Substitutions in a minibinder against a bacterial AMMECR1 domain-containing protein

The target is a bacterial AMMECR1 domain-containing protein: MDLREYIVGLARKAIETYLREGKIITPPPDLPDYLKKRAGTFVSLHKRSTGELRGCIGTILPTTSNIAEEIIRNAISAATEDPRFPPVTLDELDDIEISVDVLSPLEEVRDIRELDPKKYGVVVEKGWRRGVLLPDLEGVDTIEDQLSIALAKAGISPYENFKVYRFSVTRFKE

The starting binder, and first parent, is: GREELRKLLFEESRKGTLEEFMEFLKEVSEKLKNEKEAEDFFEEIRDGFANTQGPEYFRKLFGFVGELEEEFKRR

The two are predicted to dock like this:
């Protein structure tokens, strides 16, 4: 079983077990080395039939001891706790395609020309206010687009002093 | 409190379209009585959606939320 199949399968099993039994699985013993690391992750759910977004929840910094646990928690949250959508049902799962993004460490940038909305996501930050946008999002074509959306999410005015970080993702799709 | 507000926002955001949710937010913002209530309201909207992704949804929602917050400040 390759790493991609393992990762998306873990996310799917996490969602299925939660919906069927109300239980949060634990990572299997004997994890691939990659999954023993700590990183933020995003789990994205799309309808196979239409390509439409069905849920997307994640973390920019790790909140658990390893990527496997991070994936499990974010998968369940994407399926059941995205405020934009009703919870996913068991019957729906056959029409759900899962994608997992594993985030690189954040890298502060001091020159916005170091950004690239197709290649890098961004985090904007001032104090405890933080806004995040993943890379390569449909309709986000310019650095200005990417920053303006992230700032709006964080409630940060573009005229305030704020920090900007970039990150890349490794994407594992079903 | 903030917990009840988050629950209400989540329930309302799931009920229908983004446009309907935005109209709900406008109606609530018009009834805010003071800076504390406004601060709690706008912070909770941003916090409740902080971990989600969807650029079209966020461009519309947070552009609108910013406008509501500016309108409140002018009152």
């Amino acid at each position: 079983m390759d790493l991609r199949e393992y990762i998306v399968g873990l996310a799917r099993k996490a969602i299925e077990t939660y919906l069927r039994e109300g239980k949060i699985i634990t990572p299997p013993p004997d994890l691939p080395d990659y999954l023993k690391k700590r990183a933020g992750t995003f789990v994205s759910l799309h309808k196979r039939s239409t390509g439409e977004l069905r849920g997307c929840i994640g973390t920019i910094l790790p909140t658990t001891s390893n990527i496997a646990e991070e994936i499990i928690r974010n998968a369940i949250s994407a399926a059941t706790e995205d405020p934009r959508f009703p919870p996913v049902t068991l019957d729906e799962l056959d029409d759900i395609e899962i994608s997992v993004d594993v985030l690189s460490p954040l890298e502060e940038v001091r020159d916005i020309r170091e950004l690239d909305p197709k290649k890098y996501g961004v985090v904007v930050e001032k104090g405890w206010r933080r806004g995040v946008l993943l890379p390569d999002l449909e309709g986000v074509d310019t650095i200005e687009d990417q920053l303006s959306i992230a700032l709006a999410k964080a409630g940060i005015s573009p005229y305030e002093n704020f920090k900007v970080y970039r990150f890349s993702v490794t994407r594992f799709k079903e | 409190g903030r917990e009840e507000l988050r629950k209400l926002l989540f329930e309302e955001s799931r009920k229908g379209t983004l446009e309907e949710f935005m109209e709900f937010l406008k109606e609530v913002s018009e009834k805010l009585k003071n800076e504390k209530e406004a601060e709690d309201f706008f912070e909770e909207i941003r916090d409740g959606f902080a971990n989600t992704q969807g650029p079209e949804y966020f461009r519309k929602l947070f552009g609108f939320v910013g406008e509501l917050e500016e309108e409140f400040k002018r009152r």

All structures and binding effects described here are predicted by computation, not measured.

1. What does Arg46Asp do in the binder's third helix, where arginine rests against target Gly155? It is predicted to destabilize the complex. The variant cannot be placed with confidence, but aspartate may be too short and too negative for this stretch of target backbone.

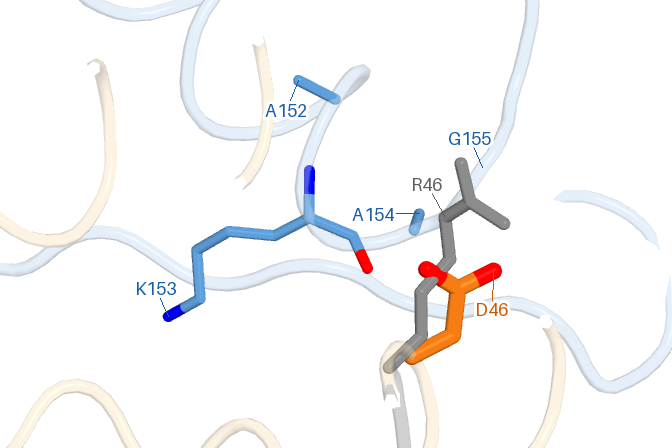
Arg46Asp overlaid on the parent's pose near target Gly155, with the old side chain gray, the new one orange and target residues blue. Throughout, dashed lines are the polar contacts of just the one model drawn; only those that persist from model to model count as bonds in the text.

2. How does Pro55Ile fare at the start of binder helix 4, where proline touches target Leu137 and Val140? Destabilization is predicted, and the binding geometry is uncertain. Isoleucine is also nonpolar, so proline's compact, rigid ring may be what matters.

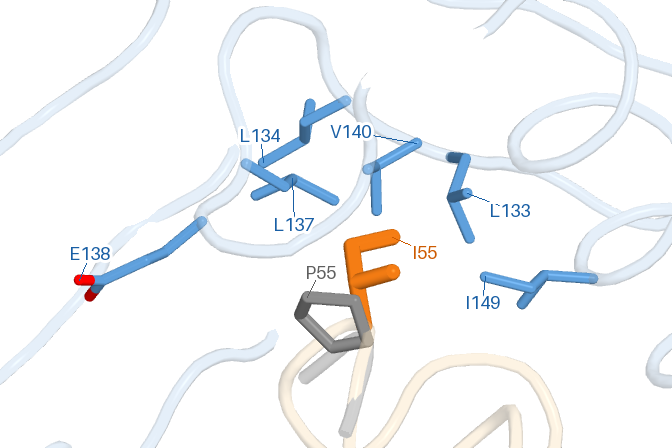
Pro55Ile overlaid on the parent's pose near target Leu137 and Val140.

3. What follows from Phe58Asp, which replaces a helix 4 ring lying against target Lys153? The substitution is predicted to stabilize the complex greatly, and this variant becomes the parent. Asp58 keeps the contact and adds a salt bridge to the lysine, whose positive charge likely suits a carboxylate better than a phenyl ring.

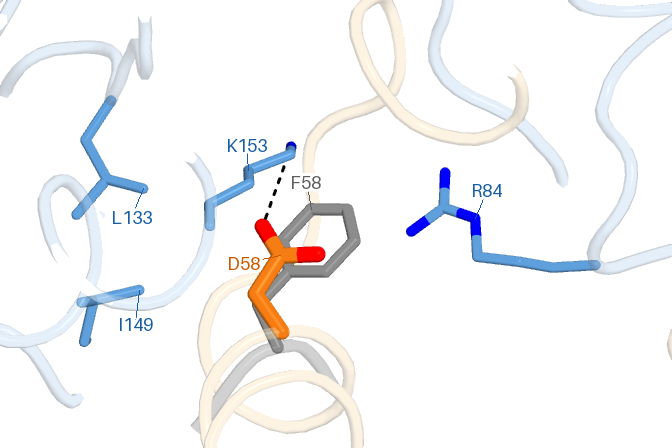
Phe58Asp with target Ile149 and Lys153.

4. Does Asn51Lys matter in the binder's loop, where asparagine forms a backbone-to-backbone hydrogen bond with target Gly58? Predicted stability is about the same, so the parent stays. Lys51 retains the bond, which needs no particular side chain, and its added contact with target Ile57 brings no evident benefit.

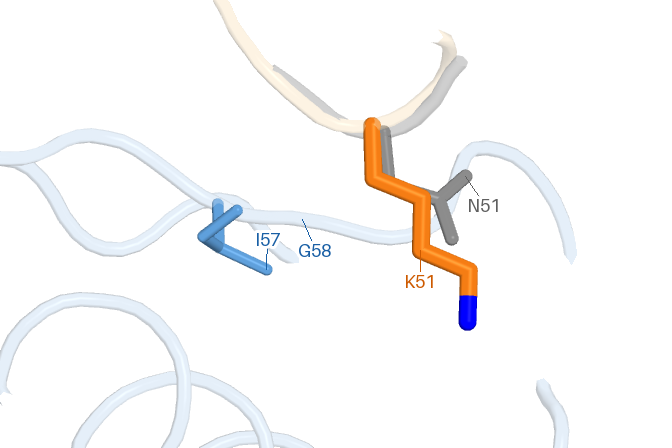
Asn51Lys with target Ile57 and Gly58.

5. What happens when Gln53Lys accompanies Tyr57Asp? Binder Gln53, in the loop, nestles among target Phe42, Cys56, Leu133 and Leu134 and hydrogen-bonds to the backbone of Val132 and Leu134, while binder Tyr57, in helix 4, leans on target Arg84. The pair is predicted to destabilize the complex greatly, with no reliable placement. Burying a charge or losing the ring could each be responsible.

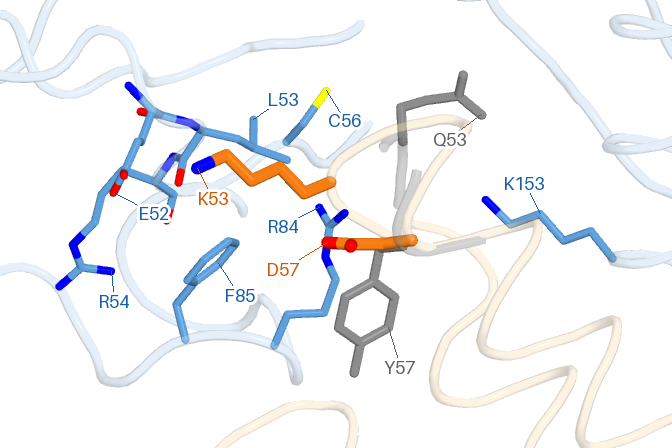
Gln53Lys and Tyr57Asp overlaid on the parent's pose near target Cys56 and Arg84.

6. What about Ser13Leu in helix 1, where serine hydrogen-bonds to the backbone of target Pro83? The prediction is essentially unchanged, and serine stays. Leu13 trades the bond for packing against Pro83, while binder Arg14 loses its bond to target Thr80 and its packing against Phe85. The gains and losses may cancel.

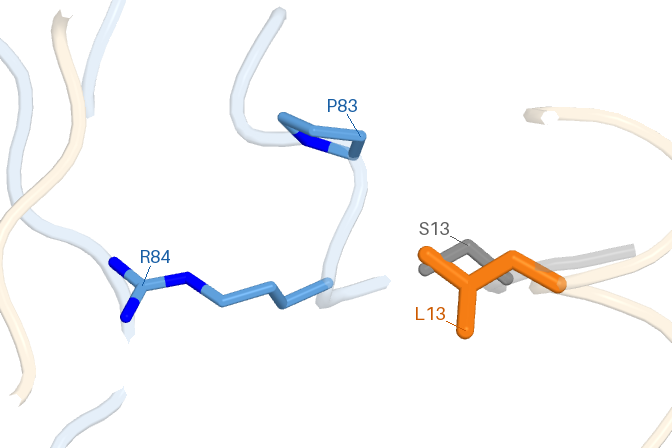
Ser13Leu with target Pro83 and Arg84.

7. How do Gly54Ser and Phe62Val behave together? The loop glycine only grazes target Leu53 and Arg84, and the helix 4 phenylalanine covers target Ala152 and Lys153. A large destabilization is predicted, and the new contacts are unresolved. The loop may need glycine's flexibility, or valine may be too small to replace the ring.

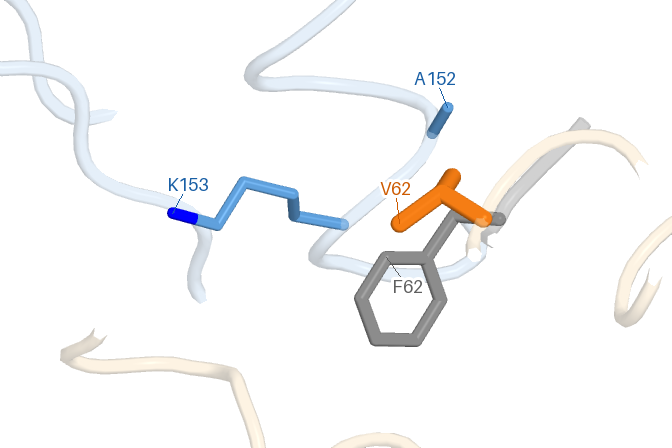
Phe62Val with target Ala152 and Lys153.

8. What comes of combining Arg46Tyr, Tyr57Phe and Lys60Arg? Binder Arg46 touches target Gly155, binder Tyr57 touches target Arg84, and Lys60 in binder helix 4 has no lasting partner. The set is predicted to stabilize the complex and is carried forward. Tyr46 spreads across target Arg129, Lys153, Ala154 and Gly155, Phe57 stays on Arg84, and Arg60 still makes no steady contact. Binder Arg14 also gains a backbone hydrogen bond with target Pro83. Broader packing may help, but no single substitution can take the credit.

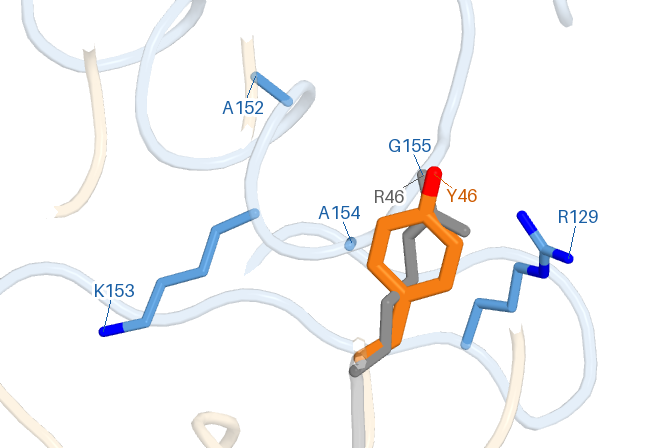
Arg46Tyr with target Arg129, Lys153, Ala154 and Gly155.

9. What does Gln53Phe do to the glutamine's niche beside target Phe42 and Leu134? It is predicted to destabilize the complex severely. No dependable structure emerges, but phenylalanine is bulkier and cannot reproduce the amide's hydrogen bonds to the target backbone, a likely cause.

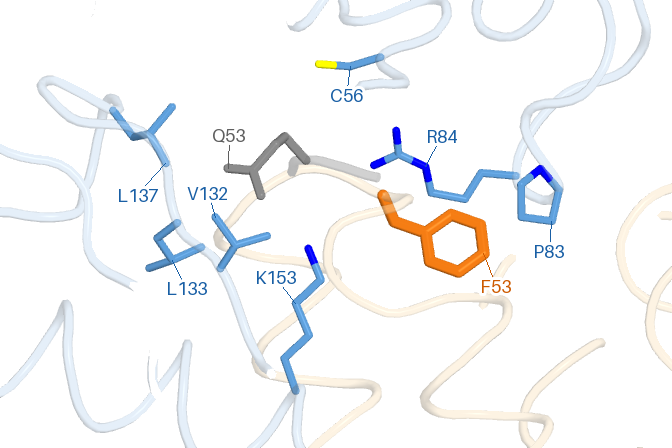
Gln53Phe overlaid on the parent's pose near target Cys56, Val132 and Leu133.

10. Where do Glu43Asp, Arg59Tyr and Phe62Thr lead? Glu43 in binder helix 3 lies against target Trp128. In binder helix 4, Arg59 bonds to the backbone of target Gly139 and touches Ile149, while Phe62 covers target Ala152 and Lys153. The complex is predicted to be greatly destabilized, and its arrangement is uncertain. Lost reach or packing at any of these positions could contribute.

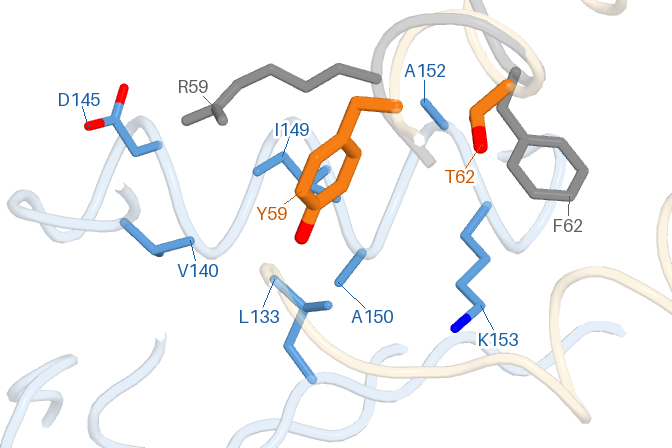
Arg59Tyr and Phe62Thr overlaid on the parent's pose near target Ile149, Ala152 and Lys153.

11. How does the loop take Thr52Gln, given that threonine sits against target Pro83 and Arg84 and bonds through its backbone to Lys153? Strong destabilization is predicted. Gln52 keeps the backbone bond and adds a hydrogen bond to Arg84, but it leaves Pro83, and binder Phe49 loses its contact with Arg84. Snug packing seems worth more here than the extra bond.

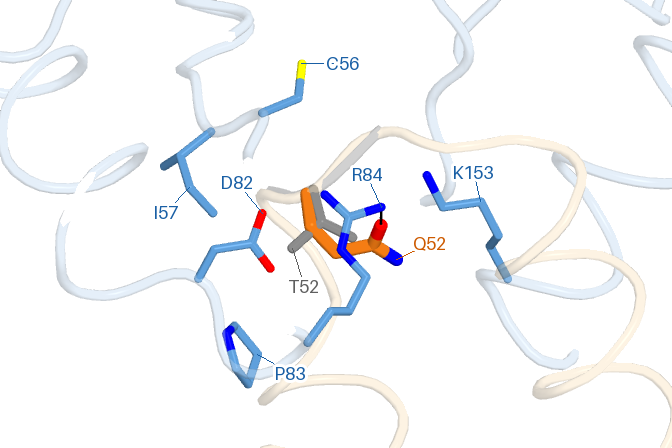
Thr52Gln with target Pro83, Arg84 and Lys153.

12. What if Gly54Ser is paired with Asp58Glu? The glycine brushes target Leu53 and Arg84, and the aspartate holds the salt bridge to target Lys153. Together they are predicted to destabilize the complex greatly, leaving no trustworthy pose. Glutamate's extra length may misplace the charge, though Gly54Ser is also suspect because it appears in trial 7.

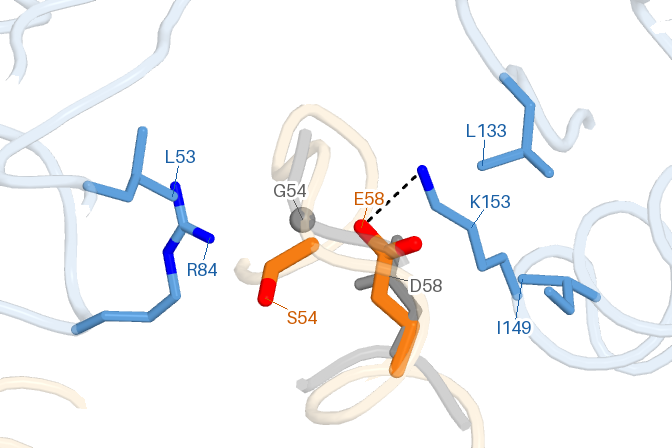
Asp58Glu and Gly54Ser with target Leu53, Arg84 and Lys153.

13. What is the effect of Glu43Asp, Pro55Ala and Phe57Tyr? The glutamate touches target Trp128, the proline Leu137 and Val140, and the phenylalanine Arg84. This combination is predicted to destabilize the complex. Asp43 swaps Trp128 for a salt bridge with target Arg129, Ala55 reaches only Leu137, and Tyr57 stays on Arg84. Binder helix 1 also loses contacts with target Glu81 and Pro83, so scattered losses may outweigh the new bridge.

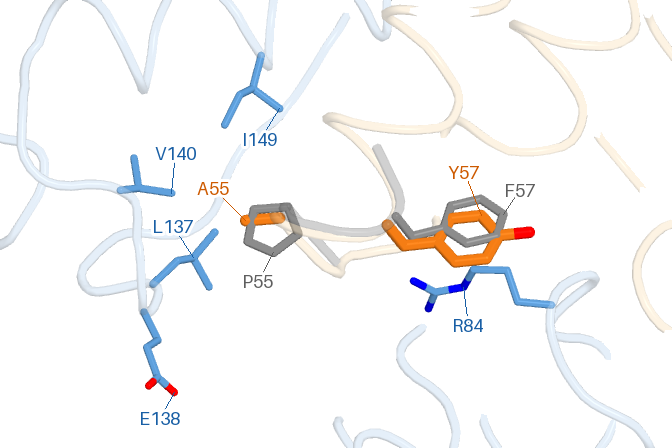
Pro55Ala and Phe57Tyr with target Arg84, Leu137 and Val140.

14. How do Arg14Thr, Ala50Ile and Asn51Val fare? Binder Arg14 hydrogen-bonds to the target backbone at Thr80, Asp82, Pro83 and Phe85 and lies along Phe85, Pro86 and Pro87. In the binder's loop, Ala50 skims target Val132 and Lys153, and Asn51 pairs with target Gly58. The prediction is a large destabilization, without a clear binding mode. Losing arginine's network is a plausible cause, but the branched side chains could also strain the loop.

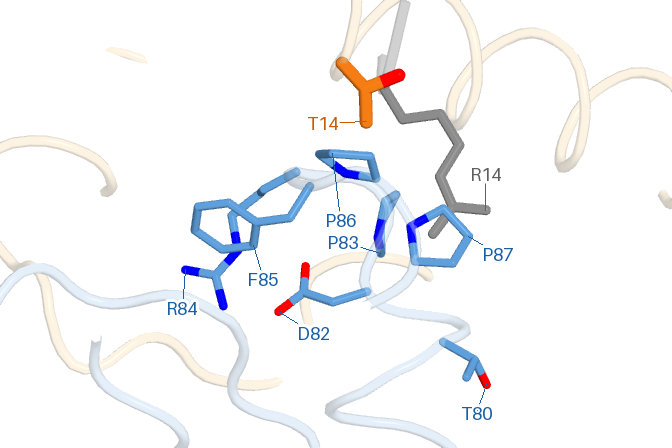
Arg14Thr with target Thr80, Asp82, Pro83 and Phe85.

15. What do Gln53Glu and Arg59Ile do, when the glutamine bonds to the backbone of target Val132 and Leu134 and the arginine to that of Gly139? They are predicted to destabilize the complex sharply. The variant's contacts are uncertain, but neither new side chain normally donates hydrogen bonds, which may explain the result.

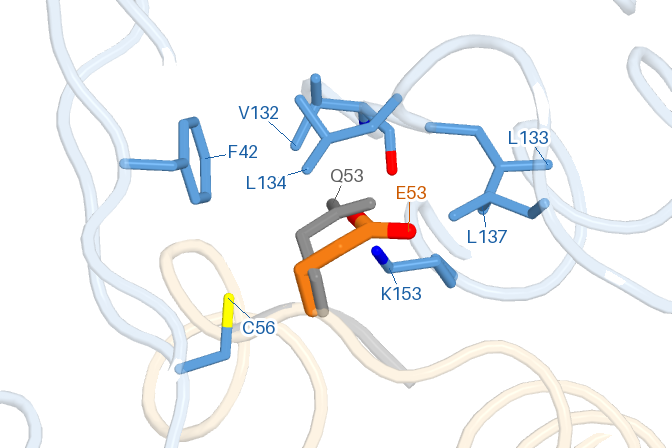
Gln53Glu with target Phe42, Val132 and Leu134.

16. What happens in helix 3 with Tyr46Arg and Gly48Leu? The tyrosine spans target Arg129 and Lys153 through Gly155, while the glycine hardly reaches target Pro83. The pair is predicted to stabilize the complex and gives the new parent. Leu48 rests on Pro83, Arg46 bonds to the backbone of target Ala152 while covering Lys153 through Gly155, and binder Arg59 gains a salt bridge with target Asp145. Leucine may add nonpolar contact and steady the helix, though its effect is not isolated.

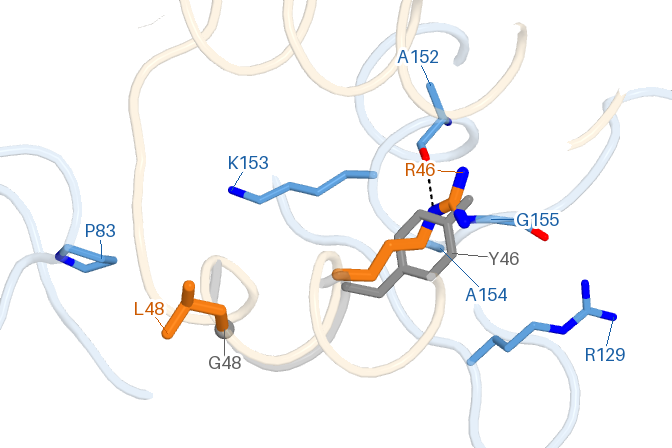
Tyr46Arg and Gly48Leu with target Pro83, Ala152 and Lys153.

17. How do Gln53Ile and Asp58Trp compare with a glutamine bonded to target Val132 and Leu134 and an aspartate paired with target Lys153? They are predicted to destabilize the complex greatly. Ile53 contacts target Phe42, Cys56, Leu134 and Leu137, Trp58 contacts target Leu133, Ile149 and Lys153, and binder Ala50 gains a backbone bond to Lys153. However, the hydrogen bonds to target Cys56, Val132 and Leu134 disappear, as do the salt bridges to Lys153 and Asp145. Nonpolar packing apparently cannot replace them.

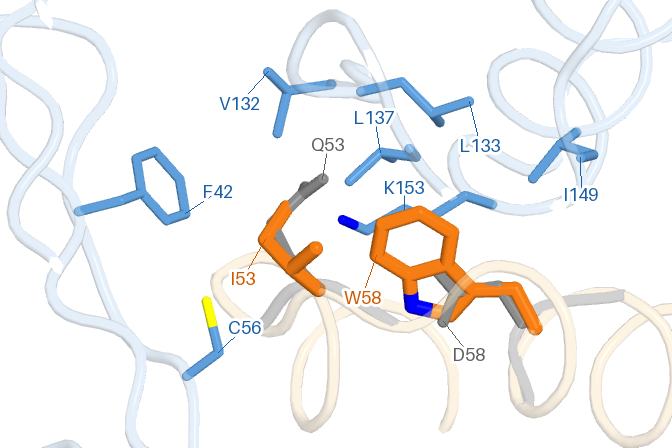
Gln53Ile and Asp58Trp with target Phe42, Cys56, Ile149 and Lys153.

The best design comes from trial 16 and is predicted to form a far more stable complex than the starting binder. It carries Gly48Leu, Tyr57Phe, Phe58Asp and Lys60Arg: GREELRKLLFEESRKGTLEEFMEFLKEVSEKLKNEKEAEDFFEEIRDLFANTQGPEFDRRLFGFVGELEEEFKRR

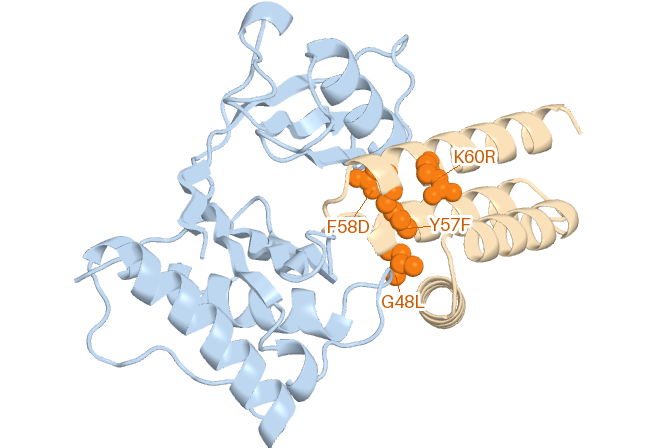
The final complex, with the target pale blue, the binder pale orange and side chains that differ from the start as orange spheres.

Against this target, the predictions favor precisely placed polar groups. The clearest cases are binder Asp58, a short acid facing target Lys153, and binder Gln53, a neutral amide bonded to the backbone of target Val132 and Leu134. Compact binder residues also count, with Thr52 against target Pro83 and Arg84, and Pro55 against target Leu137 and Val140.

Evidence from combined substitutions is less direct. In the binder, it favors arginines at 14 and 59 to reach the target backbone, leucine at 48 against target Pro83, glycine at 54, aromatic rings at 57 and 62, and a large side chain such as arginine or tyrosine at 46. The predictions argue against aspartate at 46, glutamine at 52, isoleucine at 55, and trading the amide at 53 for a charge or for nonpolar bulk.